Target, the PTS sugar transporter subunit IIA of Lactococcus formosensis: MIACIVTGHGGFSLGLKDALEMIAGPQELFEAIPFTKDEKVEAFELKLAEAVKNLTEQADGLLIFTDLKGGTPFKIAMPHAIRQENTIVLTGTNLPALIESIGSRLMTDNVENLAHALRISPECQLEVVQLDTAQEEVIDSGGI

Starting design, a minibinder of 83 residues: SREEIRKIFRTMIRKMAKQLGNEEQFEILVDAAIMESEPMARQEDSEDIKEFLEMLKEIRKYVGKDEKKKREAFQRLSDRFMN

Here is the predicted structure of the unmutated complex.
Amino acid sequence: MIACIVTGHGGFSLGLKDALEMIAGPQELFEAIPFTKDEKVEAFELKLAEAVKNLTEQADGLLIFTDLKGGTPFKIAMPHAIRQENTIVLTGTNLPALIESIGSRLMTDNVENLAHALRISPECQLEVVQLDTAQEEVIDSGGI
Amino acid sequence: SREEIRKIFRTMIRKMAKQLGNEEQFEILVDAAIMESEPMARQEDSEDIKEFLEMLKEIRKYVGKDEKKKREAFQRLSDRFMN
């Protein structure tokens, strides 16, 4: 099975994991690791490293979901991805991506295939909701 | 250990090689490789770590500036550490 970490600024990861589990129930091998406002980067780095170690010992691969490309959670996560063959970092995480990941990871033990599936999924993209109405013909039978 | 360090270098090189044609992804991976290698070099485990880091920094210098020199520098890194 492919393990997952979600990490980000403040309550990002905790809120997303909470929402995910509300919808889909408790998830094994799925950890939320927050980078909080007053936390030193060194403390966050150790916390993330411990989660990475624990999960990679139990799983065939690891996806690390981050909030923002170039942010501290992303920068601290990337060394794990470069040094570990079966670890990939994703950025720009939203709830649909996490929901899809727990279903899709049941279909593969290959972390690259899972990351690719998420990257190309239209369900993970922001969508402009169109409020189209059919153009109505104006029929004015009472007009003067 | 020394063998573990060499395995890490090979993993980094393989991942960077896969993205050599994708400038944005290659830049991210080179920066990640530098960030991982700097603490290793400070521990002074071997001259190989220091050399690896220096060669990564040379590659980084050419990213987005000189594609030919970038590829030549990356080839030197690969030739030095994949064997």
């Amino acid at each position: 099975m492919i393990a997952c970490i979600v990490t980000g600024h403040g309550g990002f990861s905790l809120g997303l994991k909470d929402a995910l589990e509300m919808i889909a129930g408790p998830q094994e091998l799925f950890e939320a690791i927050p980078f909080t406002k007053d936390e030193k980067v060194e403390a966050f780095e150790l916390k993330l490293a411990e989660a990475v170690k624990n999960l990679t010992e139990q799983a065939d691969g690891l996806l690390i979901f981050t909030d923002l490309k170039g942010g501290t959670p992303f920068k601290i996560a990337m060394p794990h991805a470069i040094r570990q063959e079966n670890t990939i970092v994703l950025t720009g995480t939203n709830l649909p991506a996490l929901i899809e990941s727990i279903g899709s990871r049941l279909m593969t033990d290959n972390v690259e295939n899972l990351a690719h599936a998420l990257r190309i999924s239209p369900e993970c993209q922001l969508e402009v909701v169109q409020l189209d109405t059919a153009q109505e013909e104006v029929i004015d039978s009472g007009g003067i | 250990s020394r063998e573990e360090i060499r395995k890490i270098f090979r993993t980094m090189i393989r991942k960077m090689a896969k993205q050599l044609g994708n400038e944005e992804q290659f830049e991210i991976l080179v920066d990640a490789a530098i960030m991982e290698s700097e603490p290793m070099a400070r521990q002074e485990d071997s001259e190989d770590i220091k050399e690896f880091l220096e060669m990564l920094k040379e590659i980084r210098k050419y990213v987005g500036k000189d594609e030919k020199k970038k590829r030549e520098a990356f080839q030197r890194l690969s030739d030095r550490f994949m064997n």

The site is a largely helical stretch of the target, where Phe74, Ile76, Met78, Pro79 and Ile82 form a nonpolar surface. Arg83 follows, then a loop carrying Gln84 and Glu85 and a strand carrying Thr87. Lys69 and Glu112 add charges nearby. All structures and binding effects described here are predicted by computation, not measured in a laboratory.

The binder meets this site with two helices. On helix 1, Ile8, Thr11 and Met12 lie against the target between Ile82 and Glu85, and Lys15 hydrogen-bonds to the target's backbone. Binder Arg14 and Lys18 form salt bridges with target Glu85 and Glu112, respectively. On helix 2, Ile28, Leu29, Ala32 and Met35 cover the nonpolar surface, while Glu24 and Glu36 pair with target Lys69 and Arg83. Every mutation below is in the binder. Each design is made from, and compared with, the best so far, called the incumbent.

The first design carries Lys70→Met and ranks level with the starting sequence. Position 70 is on helix 4, where neither lysine nor methionine makes lasting contact with the target. Removing this charge has no evident effect on the interface, and the mutation is not kept.

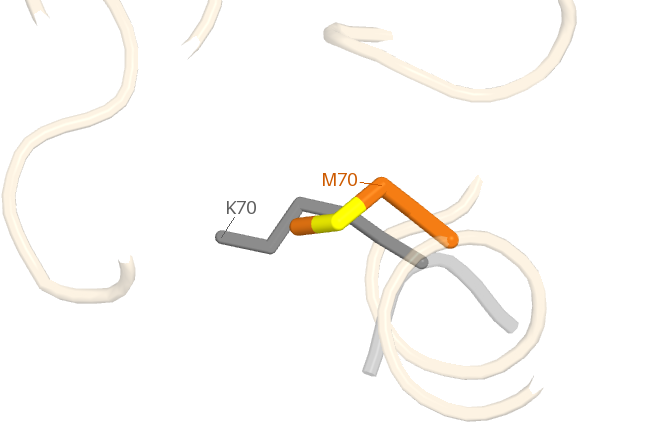
Lys70→Met, with no target residue near enough to be drawn; in the close-ups, old side chains are gray, new ones orange and target residues blue. The close-ups each come from a single predicted structure, whose polar contacts are dashed; the discussion ignores those that don't recur across predictions.

Combining Arg14→Asn, Lys15→Asp and Ala32→Val gives a design that scores far below the incumbent. It cannot be placed reliably on the target, so only the old contacts can guide an explanation. Arg14 paired with target Glu85, and Lys15 donated hydrogen bonds to the backbone of target Ala81, Gln84, Glu85 and Thr87. Aspartate would bring a negative charge to a place suited to a positive one, while valine adds bulk against target Met78 and Ile82. Any of the three mutations could contribute.

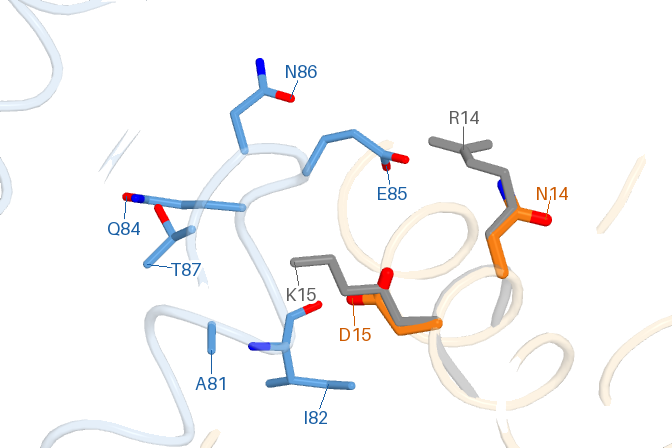
Lys15→Asp and Arg14→Asn laid onto the earlier design's pose, beside target Ala81, Ile82, Gln84, Glu85 and Thr87.

Ala32→Asn, on its own, is predicted to be severely damaging. The methyl group of Ala32, on helix 2, rests against target Met78 and Ile82, and with asparagine no dependable complex emerges. The amide is larger and needs hydrogen-bond partners that these nonpolar neighbors cannot readily supply, so size, polarity or both may be responsible.

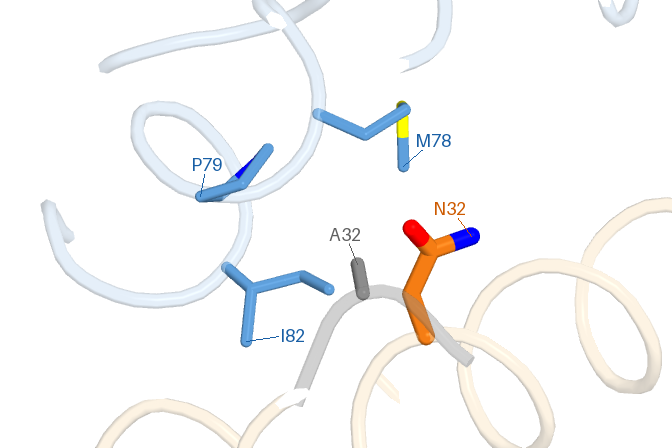
Ala32→Asn with target Met78, Pro79 and Ile82.

With Lys15→Asp, Lys18→Arg and Glu24→Asp together, the design ranks much lower than the incumbent, and its position on the target is uncertain. Two of these mutations conserve charge, although a new length or shape could disturb the salt bridges from Lys18 to target Glu112 and from Glu24 to target Lys69. Asp15 is the most obvious suspect, because a carboxylate cannot donate hydrogen bonds to backbone carbonyls. Its effect is not isolated here, however.

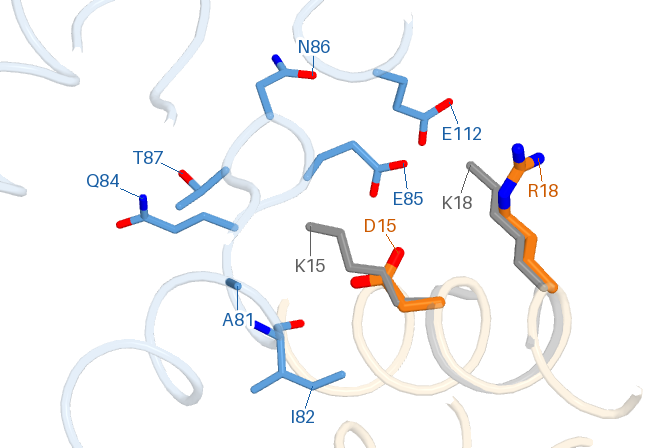
Lys15→Asp and Lys18→Arg laid onto the earlier design's pose, with target Ala81, Gln84, Glu85, Thr87 and Glu112.

The next design, Met12→Val with Met16→Tyr and Ile28→Glu, ranks far worse and has no well-defined binding mode. In the incumbent, Met12 leans on target Ile82, Met16 only grazes it, and Ile28 lies against target Phe74 and Met78. The mutations shorten one nonpolar side chain, enlarge another and replace the third with a charge. Burying glutamate on a hydrophobic surface would be costly, but poor fit on helix 1 may matter too.

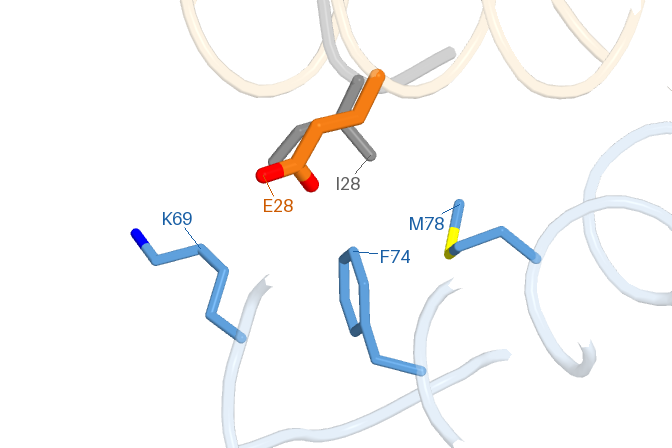
Ile28→Glu laid onto the earlier design's pose, near target Lys69, Phe74 and Met78.

Glu36→Leu scores below the incumbent. Leucine preserves the packing of this helix 2 position against target Pro79 and Arg83, but it cannot form the salt bridge that glutamate made with Arg83. Because the packing survives and nothing else is mutated, the lost charge pair is the likely cause.

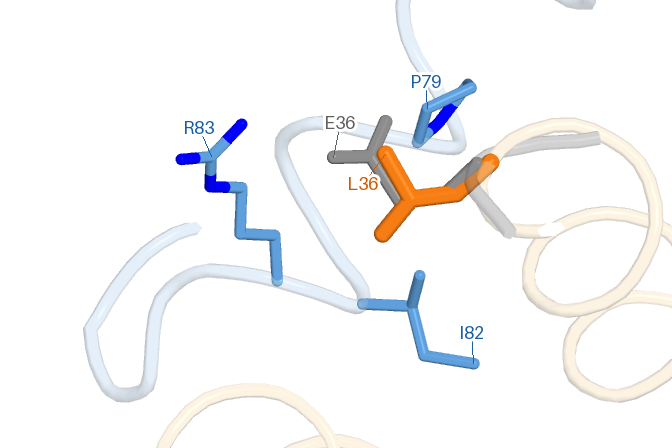
Glu36→Leu with target Pro79, Ile82 and Arg83.

A design bearing Arg14→His, Lys15→Gln and Glu36→Asp also ranks lower. His14 only brushes target Glu85, where arginine made a salt bridge. Gln15 still touches target Ile82 and hydrogen-bonds to the backbone of Ala81, but lysine's bonds to Gln84, Glu85 and Thr87 are gone. Asp36 retains the salt bridge to target Arg83, although both it and binder Thr11 stop packing against that residue. The weakened polar network on helix 1 is a plausible explanation, since neutral side chains replace its cations only in part.

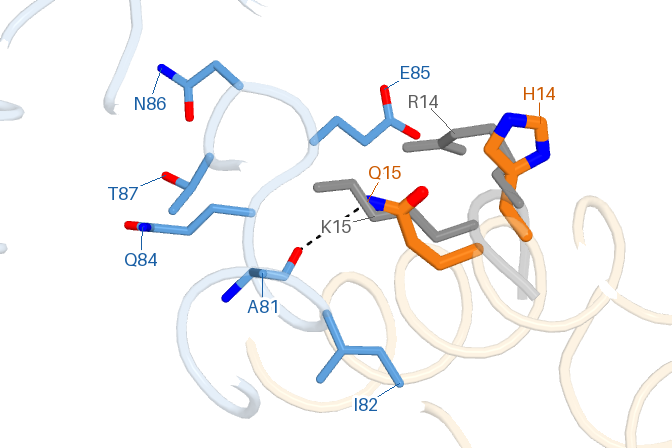
Lys15→Gln and Arg14→His beside target Ala81, Ile82, Gln84, Glu85 and Thr87.

Thr11→Val, Leu29→Ala and Lys68→Glu together score far above the incumbent. Valine has nearly the shape of threonine, with a methyl in place of the hydroxyl, and it stays against target Arg83 and Gln84 while losing contact with Glu85. Ala29 only skims target Ile82, on which leucine rested. Position 68, on helix 4, has no persistent contact with the target before or after. These contacts do not explain so large a gain. Valine may better suit the hydrocarbon parts of the neighboring side chains, or alanine may let helix 2 settle more comfortably, but no single mutation can be credited. All three are carried forward in the new incumbent.

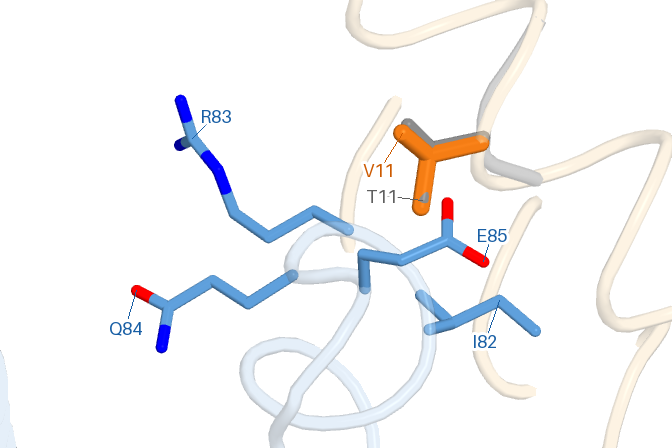
Thr11→Val with target Ile82, Arg83, Gln84 and Glu85.

On this new background, Ala32→Ile ranks far worse. The alanine's snug contact with target Met78 and Ile82 gives way to a complex that cannot be modelled reliably. Isoleucine is nonpolar, so polarity alone cannot account for the sensitivity of position 32. Taken with the asparagine result, this suggests there is little room for anything larger than a methyl group.

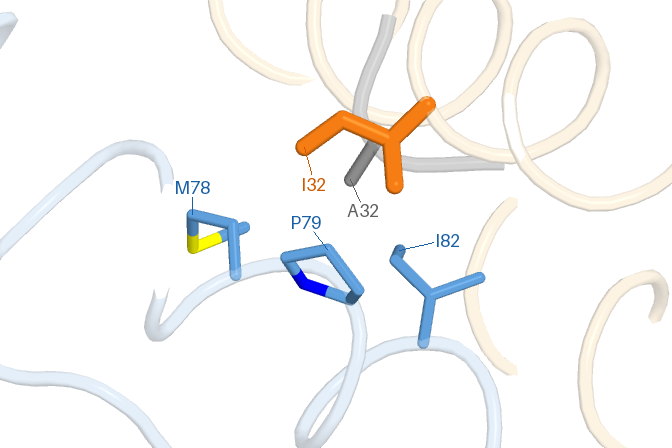
Ala32→Ile with target Met78, Pro79 and Ile82.

The single mutation Glu24→Tyr is predicted to be highly damaging. Glu24, on helix 2, forms a salt bridge with target Lys69, whereas the tyrosine design finds no convincing placement. The ring removes the negative charge and adds rigid bulk, and this comparison cannot tell those two effects apart.

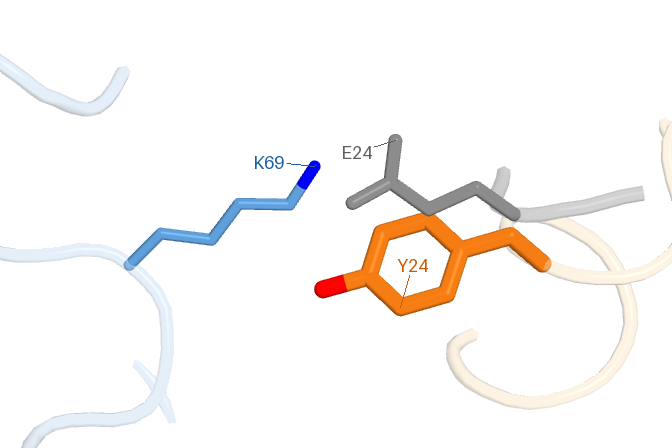
Glu24→Tyr with target Lys69.

Arg14→Gln, Glu24→Asp and Glu36→Leu, made together, score far below the incumbent and leave the binding mode unresolved. Each alters a salt bridge. Gln14 lacks the charge to pair with target Glu85, Asp24 has less reach toward target Lys69, and Leu36 cannot pair with target Arg83. Leu36 was already unfavorable alone in the starting design, and the other mutations may add to that cost.

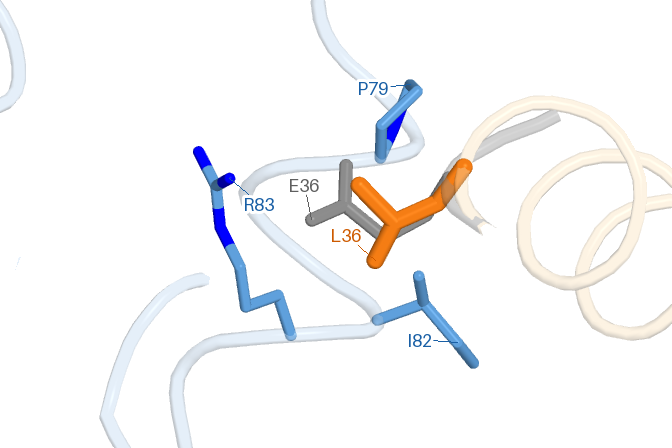
Glu36→Leu beside target Pro79, Ile82 and Arg83.

A design with Met12→Asp, Glu24→Arg and Ala29→Asn ranks much lower, again without a trustworthy complex. In the incumbent, Met12 lies against target Ile82 and Arg83, and Ala29 sits at the fringe of Ile82. The mutations would crowd polar groups around that isoleucine and set an arginine opposite target Lys69, turning attraction into repulsion. Both effects could contribute.

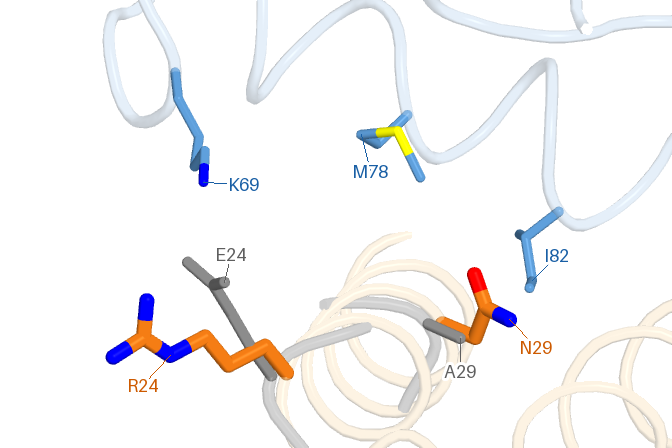
Glu24→Arg and Ala29→Asn laid onto the earlier design's pose, with target Lys69, Met78 and Ile82.

The combination of Ile8→Val, Ile28→Ala and Ala32→Asp ranks far worse. Here the altered interface can be inspected. Val8 still touches target Arg83, but Ala28 no longer reaches target Phe74 or Met78, and Asp32 loses Met78 while remaining against Ile82. The changes spread: Glu24 loses its salt bridge to target Lys69, Met35 leaves target Pro79, and Met12 leaves target Arg83. New packing by Arg14 on target Glu85 and by Glu36 on target Ile82 does not compensate. Helix 2 appears to have shifted, perhaps because it has both lost a hydrophobic anchor and gained a larger, charged group at a tight spot.

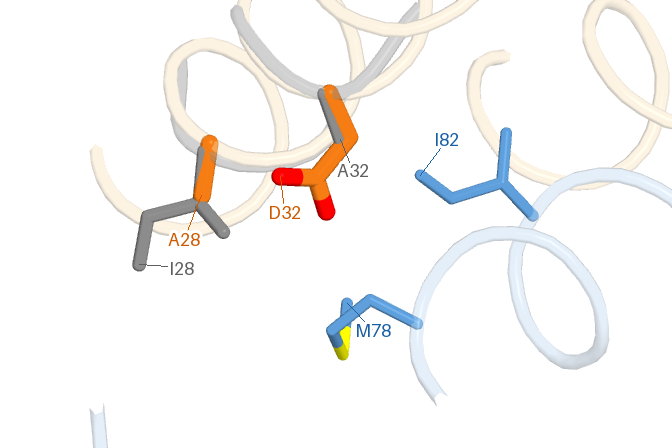
Ala32→Asp and Ile28→Ala, with the old binder laid onto the new pose, beside target Met78 and Ile82.

Ile8→Phe, Ala32→Lys and Glu36→Asp are jointly predicted to be very damaging, and no clear docking arrangement results. Ile8 and Glu36 both contacted target Arg83, which would now meet a bulkier ring and a shorter acid. A long, charged lysine in the small space by target Met78 and Ile82 is the likeliest difficulty, judging from the single mutations at position 32.

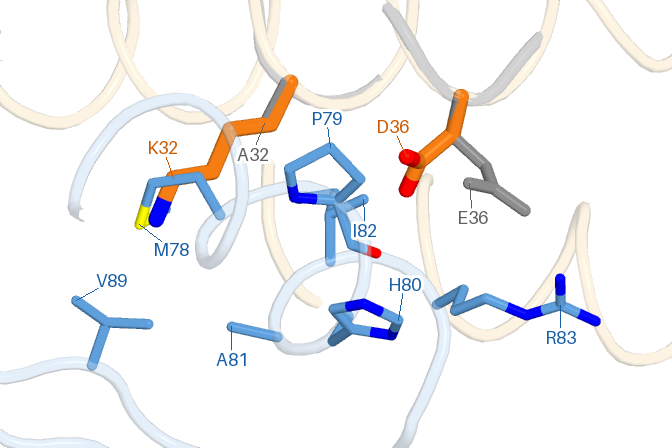
Ala32→Lys and Glu36→Asp laid onto the earlier design's pose, with target Met78, Pro79, Ile82 and Arg83.

The design containing Lys15→Asn, Glu24→Trp and Glu36→Tyr scores far below the incumbent. Its orientation on the target is not established. Asparagine is probably too short to reproduce lysine's hydrogen bonds to the target backbone, and the two aromatic residues remove the acidic partners of target Lys69 and Arg83. With all these interactions at stake, the loss cannot be assigned to one.

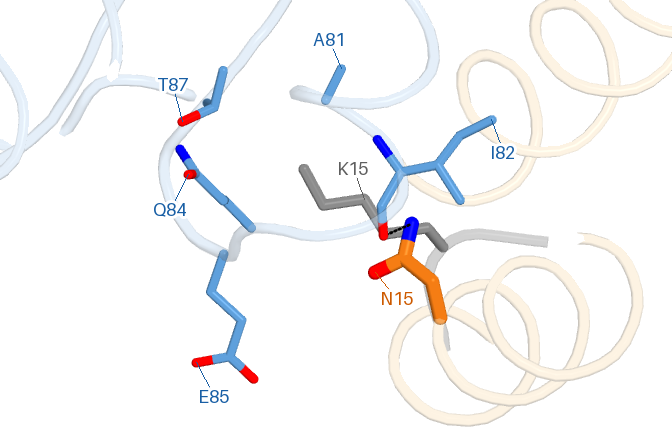
Lys15→Asn with target Ala81, Ile82, Gln84, Glu85 and Thr87.

Met16→His, Glu24→Ser and Glu36→Asp together rank much worse, and the modelled complex is unreliable. Met16 had only marginal contact with target Ile82, though histidine could disturb the binder's own packing. Asp36 conserves the charge facing target Arg83, but Ser24 gives up the salt bridge to target Lys69. Since serine is small, the result is consistent with a need for charge at position 24, without proving it.

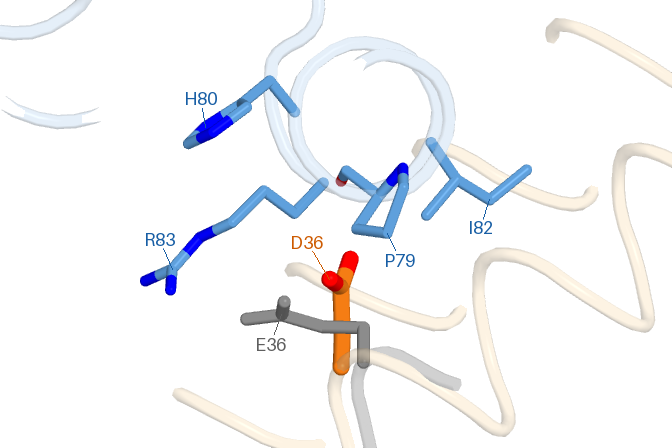
Glu36→Asp laid onto the earlier design's pose, near target Pro79, Ile82 and Arg83.

Pro39→Arg is predicted to be strongly advantageous. The proline, on helix 2, had no regular contact with the target. The arginine comes close to target Arg83, where like charges would ordinarily repel, so the contacts do not explain the gain. One possibility lies within the binder: proline lacks the backbone amide hydrogen used in helical hydrogen bonding, and replacing it may steady the helix that carries Ala32, Met35 and Glu36. This design becomes the incumbent.

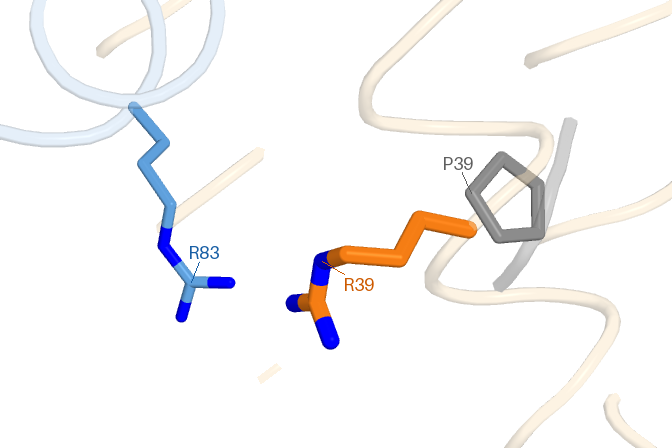
Pro39→Arg with target Arg83.

Glu36→Asp, now tested alone, is predicted to be tolerated, ranking about even with the incumbent. Aspartate keeps the packing against target Pro79 and Arg83 as well as the salt bridge to Arg83. Set beside the leucine result, this suggests that charge matters more than length here. It also hints that other mutations caused the losses in earlier designs containing Asp36, although their backgrounds differed. The incumbent keeps Glu36.

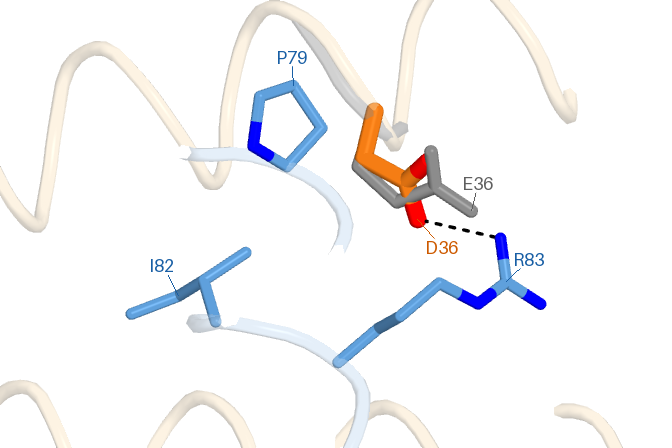
Glu36→Asp with target Pro79, Ile82 and Arg83.

The best design overall therefore carries Thr11→Val, Leu29→Ala, Pro39→Arg and Lys68→Glu. It ranks far above the starting design, and its interface is predicted with confidence.

Final design: SREEIRKIFRVMIRKMAKQLGNEEQFEIAVDAAIMESERMARQEDSEDIKEFLEMLKEIRKYVGKDEEKKREAFQRLSDRFMN

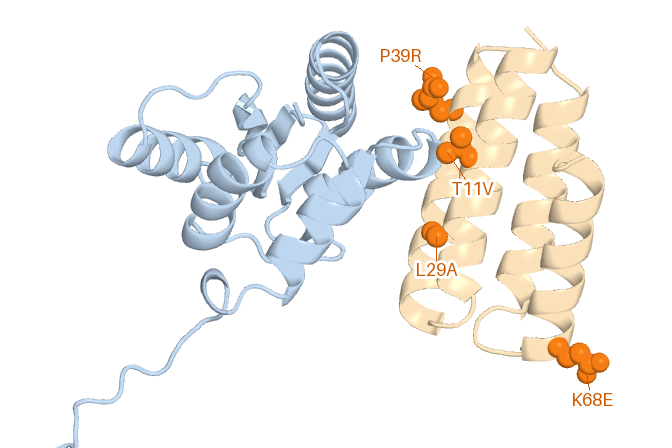
The whole final complex, with the target in pale blue, the binder in pale orange and the side chains that differ from the start as orange spheres.

For this target, the predictions favor a closely fitted nonpolar center bordered by complementary charges. On binder helix 2, Ile28 covers target Phe74 and Met78, Ala32 fits against Met78 and Ile82, and Met35 lies on Ile76 and Pro79. Position 32 should stay small, since every larger residue tried there, alone or in combination, ranks far lower. On either side, the predictions favor glutamate at position 24 for target Lys69 and either glutamate or aspartate at position 36 for target Arg83.

On helix 1, the favored arrangement has nonpolar Ile8, Val11 and Met12 against the target's Ile82 to Gln84, Lys15 bonding to the backbone around the loop, and Arg14 and Lys18 pairing with target Glu85 and Glu112. The evidence for these positions, and for Ile28, comes only from combined mutations. Val11, Ala29 and Glu68 are favored as a set, and arginine is preferred to proline at position 39, possibly for the sake of the helix. The changes to avoid are added bulk at position 32, polar or charged groups on the hydrophobic surface, and the removal or reversal of the charges that border it.